# Nanobody mutations at a helical site on a STAS protein

The site is a largely helical surface where leucines and aromatic rings lie beside lysines, glutamines and a glutamate. A binder must cover the nonpolar side chains while leaving their polar neighbours either paired or in water. The target is the sulfate transporter/antisigma-factor antagonist STAS from Magnetobacterium, and the binder is a 112-residue nanobody.

Target sequence: MLVNMERNKTMHRLTVDGEMTIVNAVELKKVFVDSLEGCSEVEVDLSRVSEFDSAGFQLLLALKLATQKQNKGFRVTAHSPSTTQALKLYNMKGEF

Starting nanobody: EVQLVESGGGLVQAGGSLRLSCVASGIILSINLIAWYRQPPGNERDWVATIVDGEPLDADSVKGRFTVSRDNAKNTLYLQMNSLEPEDTATYYCWDFNRKIWGQGTLVTVSS

Computed backbone of the complex, before any changes:
């Protein structure tokens, strides 16, 4: 599992490559929290996410909460088949 | 047996307030991801609010008007709805993400 961060002025873009699951949740949470420093907007590219479970979903919710509390922008720019299927199952596709 | 039971729905005028309750049995709310959803007439169920890391998070469509909270002693999730609008008319449900179960729902009707 890799997370790649790109900075463009005050926007940080995170690309997640691999699993967003209970196995990786602690590591991903740290990366997500660190990504909020020095930005006004966070974009998350999930197009390379191979597995996505309820722990991965809770990480997205936690990031959304953190950006709201800091008055920062947040959006998901792309999905993989696994994240698309999970968000459809959760009736959440309009929120990410 | 795991159950979620919603209550507190009813008829309220626009601008009014209402508090919904979701009582859980067979699960512990403080260690499960449970959320409020709503289903407007003729539409799909949409996420409304949930608690993440002990903090309330609400959907953009209700931001600032609805507040989710939890009473662990009563194993109950609450939804405080303020500044209600006719567009908030829906059946409101609790959802357990892990067990994929819904409650039976409670109807909220907001009149103009």
């Amino acid at each position: 599992m890799l997370v790649n961060m790109e900075r463009n002025k005050t926007m940080h873009r995170l690309t997640v490559d691999g699993e967003m699951t209970i196995v990786n949740a602690v590591e991903l949470k740290k990366v997500f929290v660190d990504s909020l420093e020095g930005c006004s907007e966070v974009e998350v590219d999930l197009s390379r996410v191979s597995e996505f479970d309820s722990a991965g979903f809770q990480l997205l919710l936690a990031l959304k909460l953190a950006t709201q509390k800091q008055n920062k922008g947040f959006r998901v720019t792309a999905h993989s088949p696994s994240t698309t299927q999970a968000l459809k199952l959760y009736n959440m596709k309009g929120e990410f | 047996e795991v159950q979620l039971v919603e209550s507190g729905g009813g008829l309220v005028q626009a601008g009014g307030s209402l508090r919904l309750s979701c009582v859980a049995s067979g699960i512990i709310l403080s260690i499960n991801l449970i959320a409020w959803y709503r289903q407007p007439p003729g539409n799909e169920r949409d996420w409304v609010a949930t608690i993440v890391d002990g903090e309330p998070l609400d959907a953009d469509s209700v931001k600032g008007r609805f507040t989710v909270s939890r009473d662990n002693a009563k194993n109950t999730l609450y939804l405080q709805m303020n500044s209600l609008e006719p567009e908030d008319t829906a059946t409101y449900y609790c959802w357990d993400f892990n067990r994929k179960i819904w409650g039976q729902g409670t109807l909220v009707t907001v009149s103009s």

Numbering is sequential along each chain rather than by an antibody scheme. Nothing here is measured: all structures and effects on binding are computed. Each candidate is made from, and compared with, the best design so far, called the working design. Mutations are always in the binder.

## V52Y, D53W and K100Y

The predicted annotation for V52Y, D53W and K100Y is strongly affinity-reducing. Binder V52 in CDR2 packs against target L61 and A62, its neighbour D53 grazes target K29 and A62, and K100 in CDR3 rests on target L89. The candidate has no reliable pose. Aromatic rings may crowd these positions, but no single mutation can be blamed.

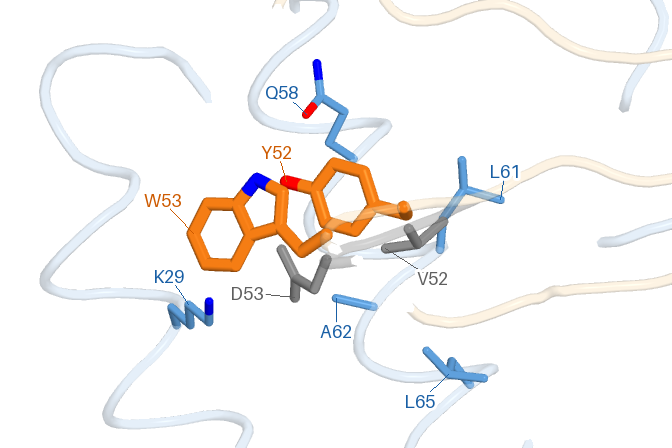
V52Y and D53W on the earlier pose near target Q58, L61 and A62, with old side chains gray, new ones orange and target residues blue. In every panel, a dashed line is a polar contact in that particular model; some don't hold up in repeat predictions, and the text doesn't count them.

## P56K

The P56K variant is predicted to be a far worse binder than the working design. Binder P56 only brushes target L65, so contacts do little to explain why the lysine variant cannot be placed confidently. Proline restricts the backbone and may help shape CDR2.

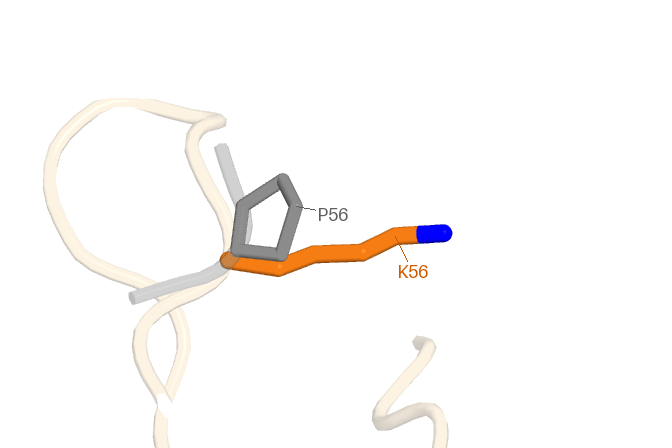
P56K, with no target residue close enough to draw.

## E55R, L57R and D58N

With E55R, L57R and D58N, the binder is expected to hold the target much less firmly. In CDR2, E55 lies on target L65 and forms a salt bridge with K69, L57 covers target L61, K64 and L65, and D58 skims target Q68. No dependable pose remains. Adding positive charge opposite lysines is a plausible cause.

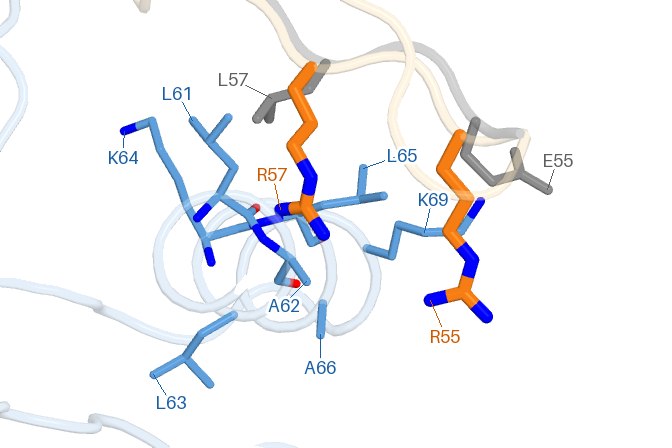
L57R and E55R on the earlier pose, facing target L61, K64, L65 and K69.

## L33D

Once L33D is introduced, the modelled interaction weakens sharply. Binder L33 in CDR1 packs against target F57, Q58 and L61, whereas the aspartate variant finds no convincing pose. A carboxylate here would probably give up water without gaining a compensating charge.

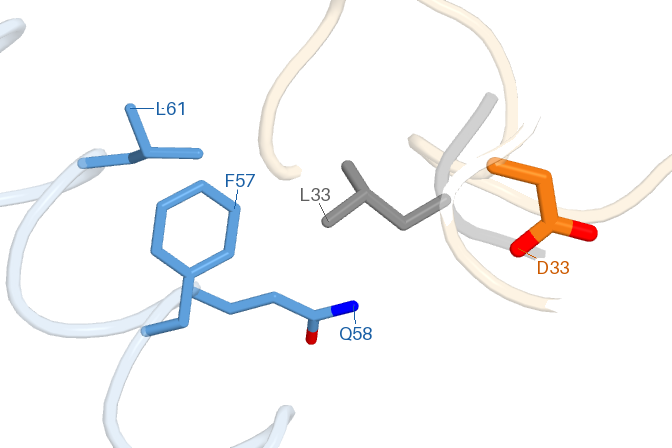
L33D beside target F57, Q58 and L61.

## V52R

Relative to the working design, V52R is predicted to bind far worse. Valine sits against target L61 and A62; with arginine, the complex becomes uncertain. This small nonpolar patch seems to suit a compact side chain better than a long, charged one.

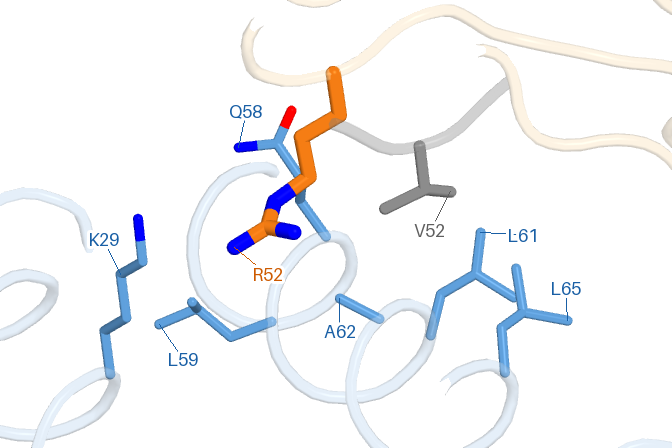
V52R near target Q58, L61, A62 and L65.

## L33Y, E55K and N98D

L33Y, E55K and N98D are together annotated as strongly affinity-reducing in the prediction. They alter the leucine on target F57, Q58 and L61, the acid paired with target K69, and a CDR3 hydrogen bond to target S54. No trustworthy pose emerges, and crowding cannot be separated from charge effects.

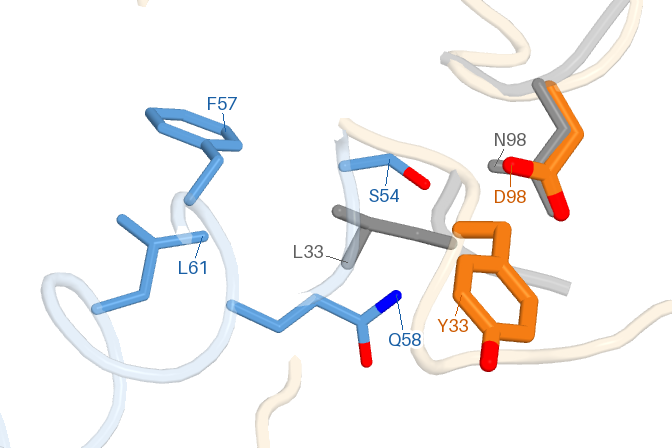
L33Y and N98D on the earlier pose, near target S54, F57, Q58 and L61.

## L33F, L57I and A59Y

The L33F, L57I and A59Y variant is computed to be a much poorer binder. Both leucines pack on target L61, while binder A59 hardly reaches target E95. The candidate lacks a credible pose although the leucine replacements remain hydrophobic, which suggests that shape matters too.

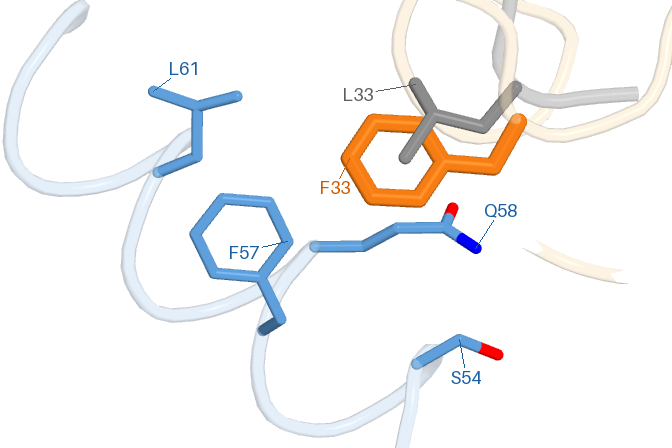
L33F beside target S54, F57, Q58 and L61.

## E55D, F97W and N98S

With E55D, F97W and N98S, the binder is predicted to hold the target more firmly. The shorter acid at 55 keeps its contact with target L65 and its salt bridge with K69. In CDR3, W97 retains the packing on target F57 and Y90, extends to L61 and M92, and hydrogen-bonds to the Y90 backbone. Binder S98 gives up the bond to target S54.

In the framework, Y37 gains packing and a hydrogen bond with target N91, and W47 reaches target K64. Broader packing may account for the gain, though no mutation is tested alone. All three enter the working design.

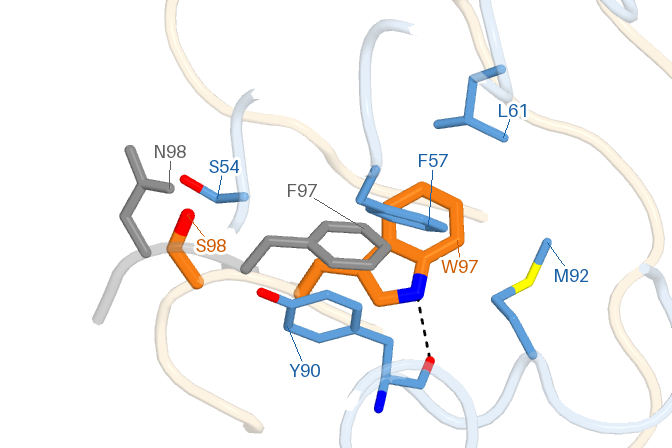
F97W and N98S near target S54, F57, L61, Y90 and M92.

## D55R, P56L and W97F

Once D55R, P56L and W97F are introduced, the computed interaction weakens greatly. The pose shifts: binder R55 lands on target I22, away from L65 and K69, and L56 makes no lasting contact. Binder F97 packs on target F57, Q58 and Y90 without the tryptophan's hydrogen bond, and Y37, W47 and V52 also lose contacts. Phenylalanine serves at 97 in the starting design, so the CDR2 changes are the likelier cause.

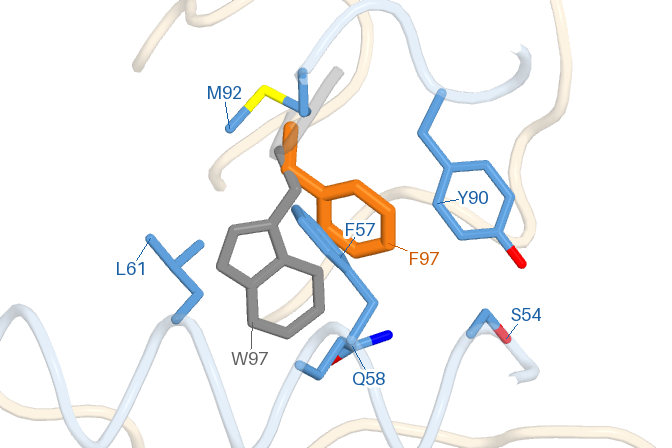
W97F near target F57, Q58, Y90 and M92, with the old binder laid onto the new pose.

## T50M, L57F and W97F

Relative to the working design, the candidate with T50M, L57F and W97F is expected to bind far better. Binder T50 in CDR2 has no stable contact, but the longer, flexible methionine reaches target L61 and M92. Binder F57 lays a broader face on the same L61, K64 and L65 that leucine covers. Binder F97 keeps target F57, Y90 and M92, giving up L61 and the backbone bond.

Framework Y37 trades its N91 contacts for packing on target Y90, W47 leaves target K64, and binder R45 and D46 hydrogen-bond to N91. Fuller coverage of the nonpolar surface is a reasonable explanation. This candidate becomes the working design.

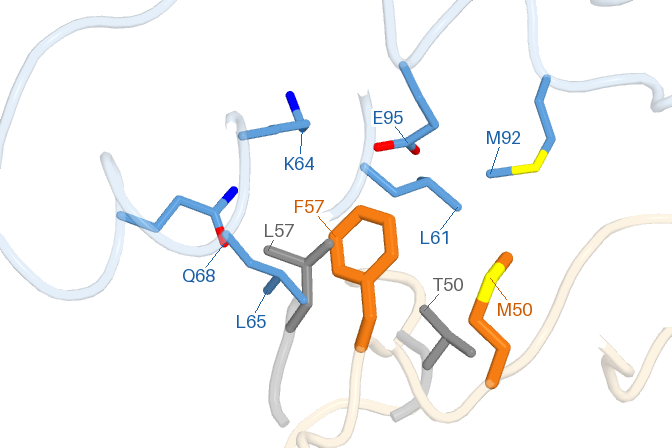
L57F and T50M facing target L61, K64, L65 and M92.

## D55R

The predicted annotation for D55R alone is strongly affinity-reducing. Aspartate pairs with target K69, whereas arginine packs on L65 and K69 and brings like charges together. A hydrogen bond from binder D53 to target Q58 also disappears. Repulsion replacing attraction would fit every candidate with a basic residue at 55.

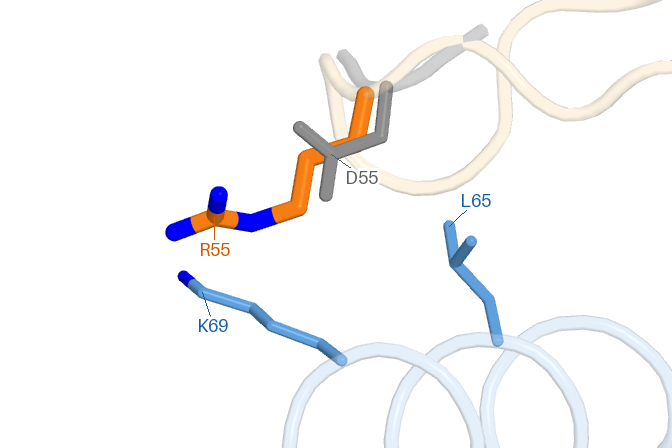
D55R beside target L65 and K69.

## F57L

The F57L variant is modelled as a far worse binder than the working design. The phenylalanine covers target L61, K64 and L65, but the restored leucine only grazes L61, L65 and Q68, and the bond from binder D53 to target Q58 is lost. This single reversion indicates that the ring contributes substantially in this background.

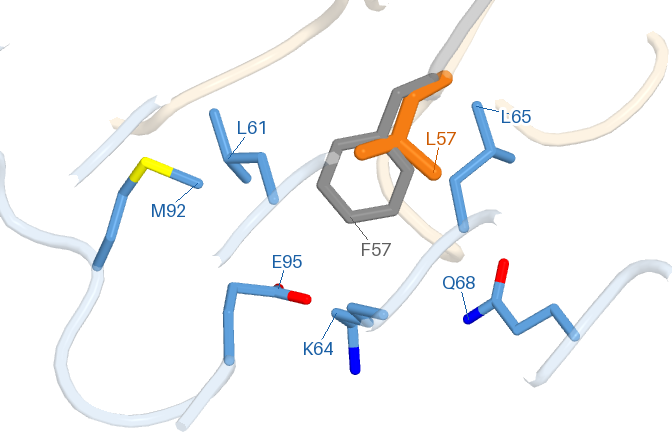
F57L opposite target L61, K64, L65 and Q68.

## D53M, F97W and K100R

With D53M, F97W and K100R, the predicted hold on the target is much looser. Methionine removes the acid bonded to target Q58, and the other mutations enlarge residues lying on target F57, Y90, M92 and L89. The resulting pose is uncertain. Tryptophan is accepted at 97 in an earlier design, so it is not necessarily at fault.

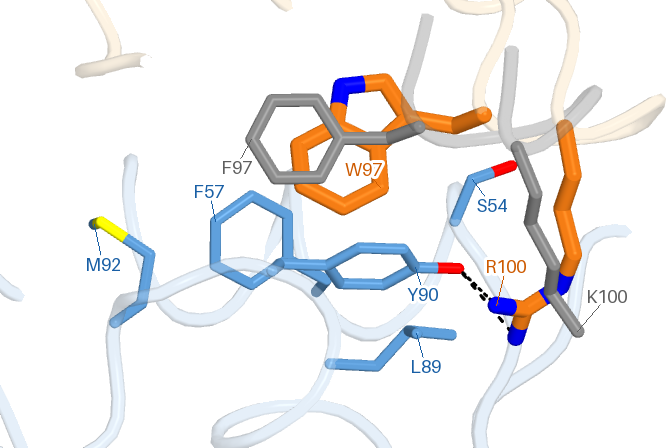
F97W and K100R near target F57, L89, Y90 and M92.

## F97L

Once F97L is introduced, the interaction is predicted to weaken severely. Binder F97 packs among target F57, Y90 and M92, and the leucine variant has no reliable pose. Leucine is hydrophobic but lacks the flat face that probably suits these aromatic neighbours.

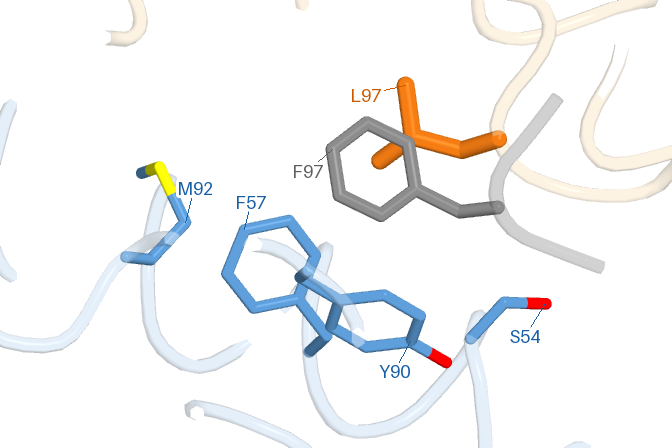
F97L near target F57, Y90 and M92.

## D53F, F57I and F97L

Relative to the working design, the D53F, F57I and F97L candidate is computed to bind far worse. It removes the acid facing target Q58 and the rings on the L61 and Y90 patches, and cannot be positioned with confidence. F97L alone has this effect, so little is learned about the others.

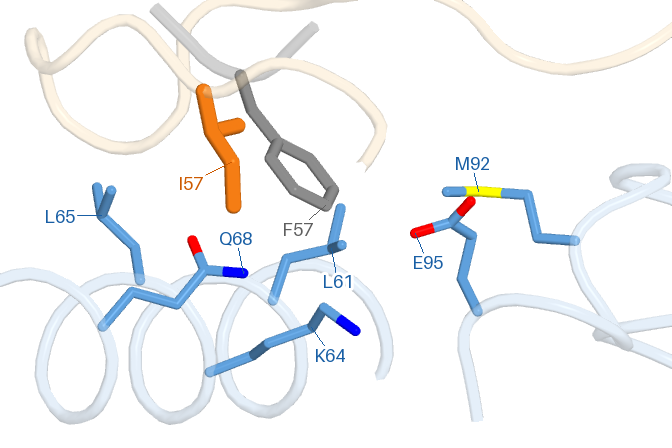
F57I opposite target L61, K64 and L65.

## A59Q

A59Q is annotated as affinity-enhancing in the prediction. Neither alanine nor glutamine at this CDR2 position touches the target steadily. Binder D46 loses its bond to target N91, and M50 loses its packing on target L61, so the contacts do not explain the gain. The mutation joins the working design.

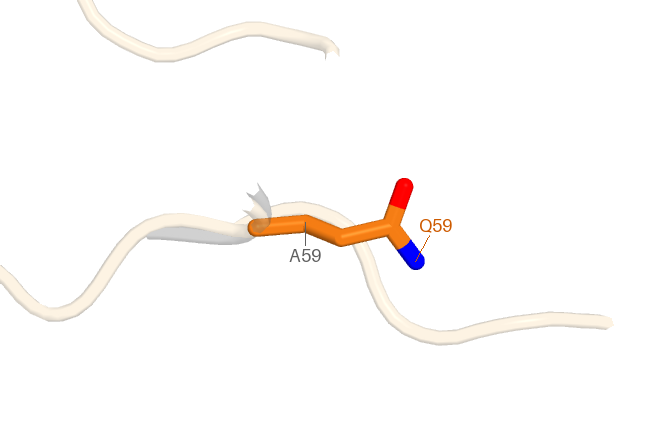
A59Q, with no target residue near enough to draw.

## F97Q

The F97Q variant is expected to be a much weaker binder. Binder F97 now packs on target F57 and Y90, and glutamine leaves no dependable pose. A flexible, polar amide is presumably a poor substitute for a ring here.

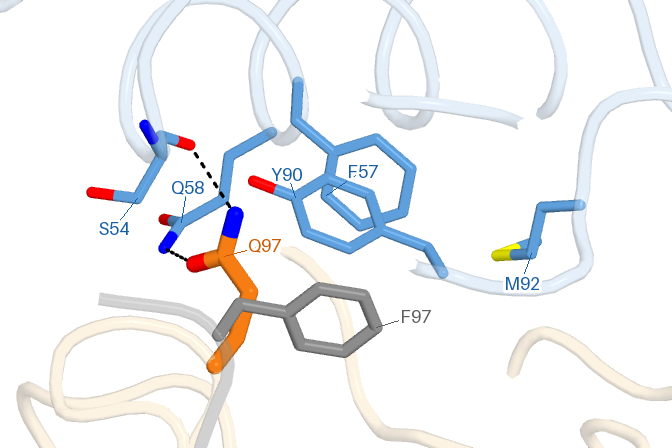
F97Q near target F57, Q58, Y90 and M92.

## F97A

With F97A, the modelled binder holds the target far less firmly. Alanine removes the ring that meets target F57 and Y90, and no convincing pose is found. Together with the leucine and glutamine results, this points to a need for aromatic bulk.

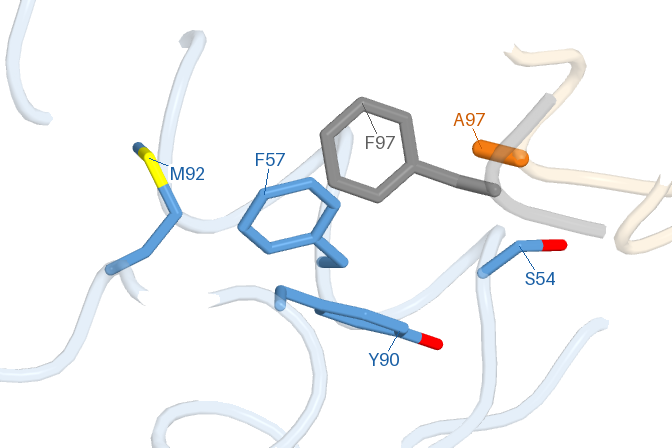
F97A near target F57, Y90 and M92.

## The final design and what the target favors

The best design overall carries T50M, E55D, L57F, A59Q and N98S. It has a confidently modelled interface and is predicted to bind far better than the starting nanobody.

Final sequence: EVQLVESGGGLVQAGGSLRLSCVASGIILSINLIAWYRQPPGNERDWVAMIVDGDPFDQDSVKGRFTVSRDNAKNTLYLQMNSLEPEDTATYYCWDFSRKIWGQGTLVTVSS

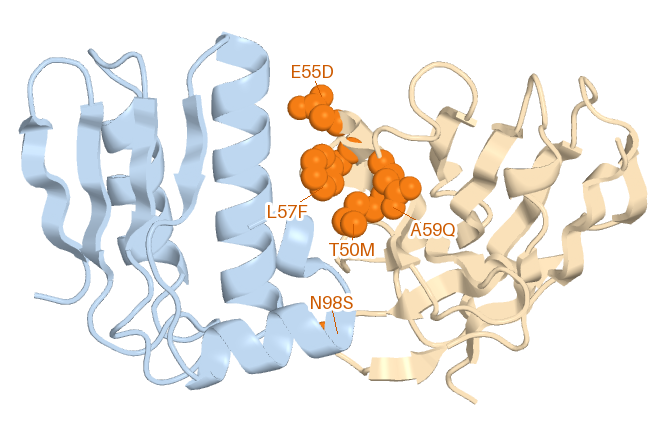
The final complex, with the target pale blue, the binder pale orange and side chains that differ from the start as orange spheres.

The predictions favor aromatic rings at binder 97, against target F57 and Y90, and at binder 57, against target L61 and K64. Between them, they favor modest nonpolar side chains: binder L33 on target F57 and Q58, and V52 on target L61 and A62. Binder M50 on target M92 fits this pattern, though it is never tested alone. Framework Y37, R45 and W47 extend the interface over target Y90, N91, M92 and E95, and binder K100 covers target L89.

At the polar edge, the predictions favor an acid at binder 55 opposite target K69, and the final design keeps D53 bonded to target Q58. They also prefer proline to lysine at binder 56 and glutamine to alanine at 59. They disfavor positive charge at 55, aspartate at 33, arginine at 52 and any tested replacement at 97 that lacks an aromatic ring.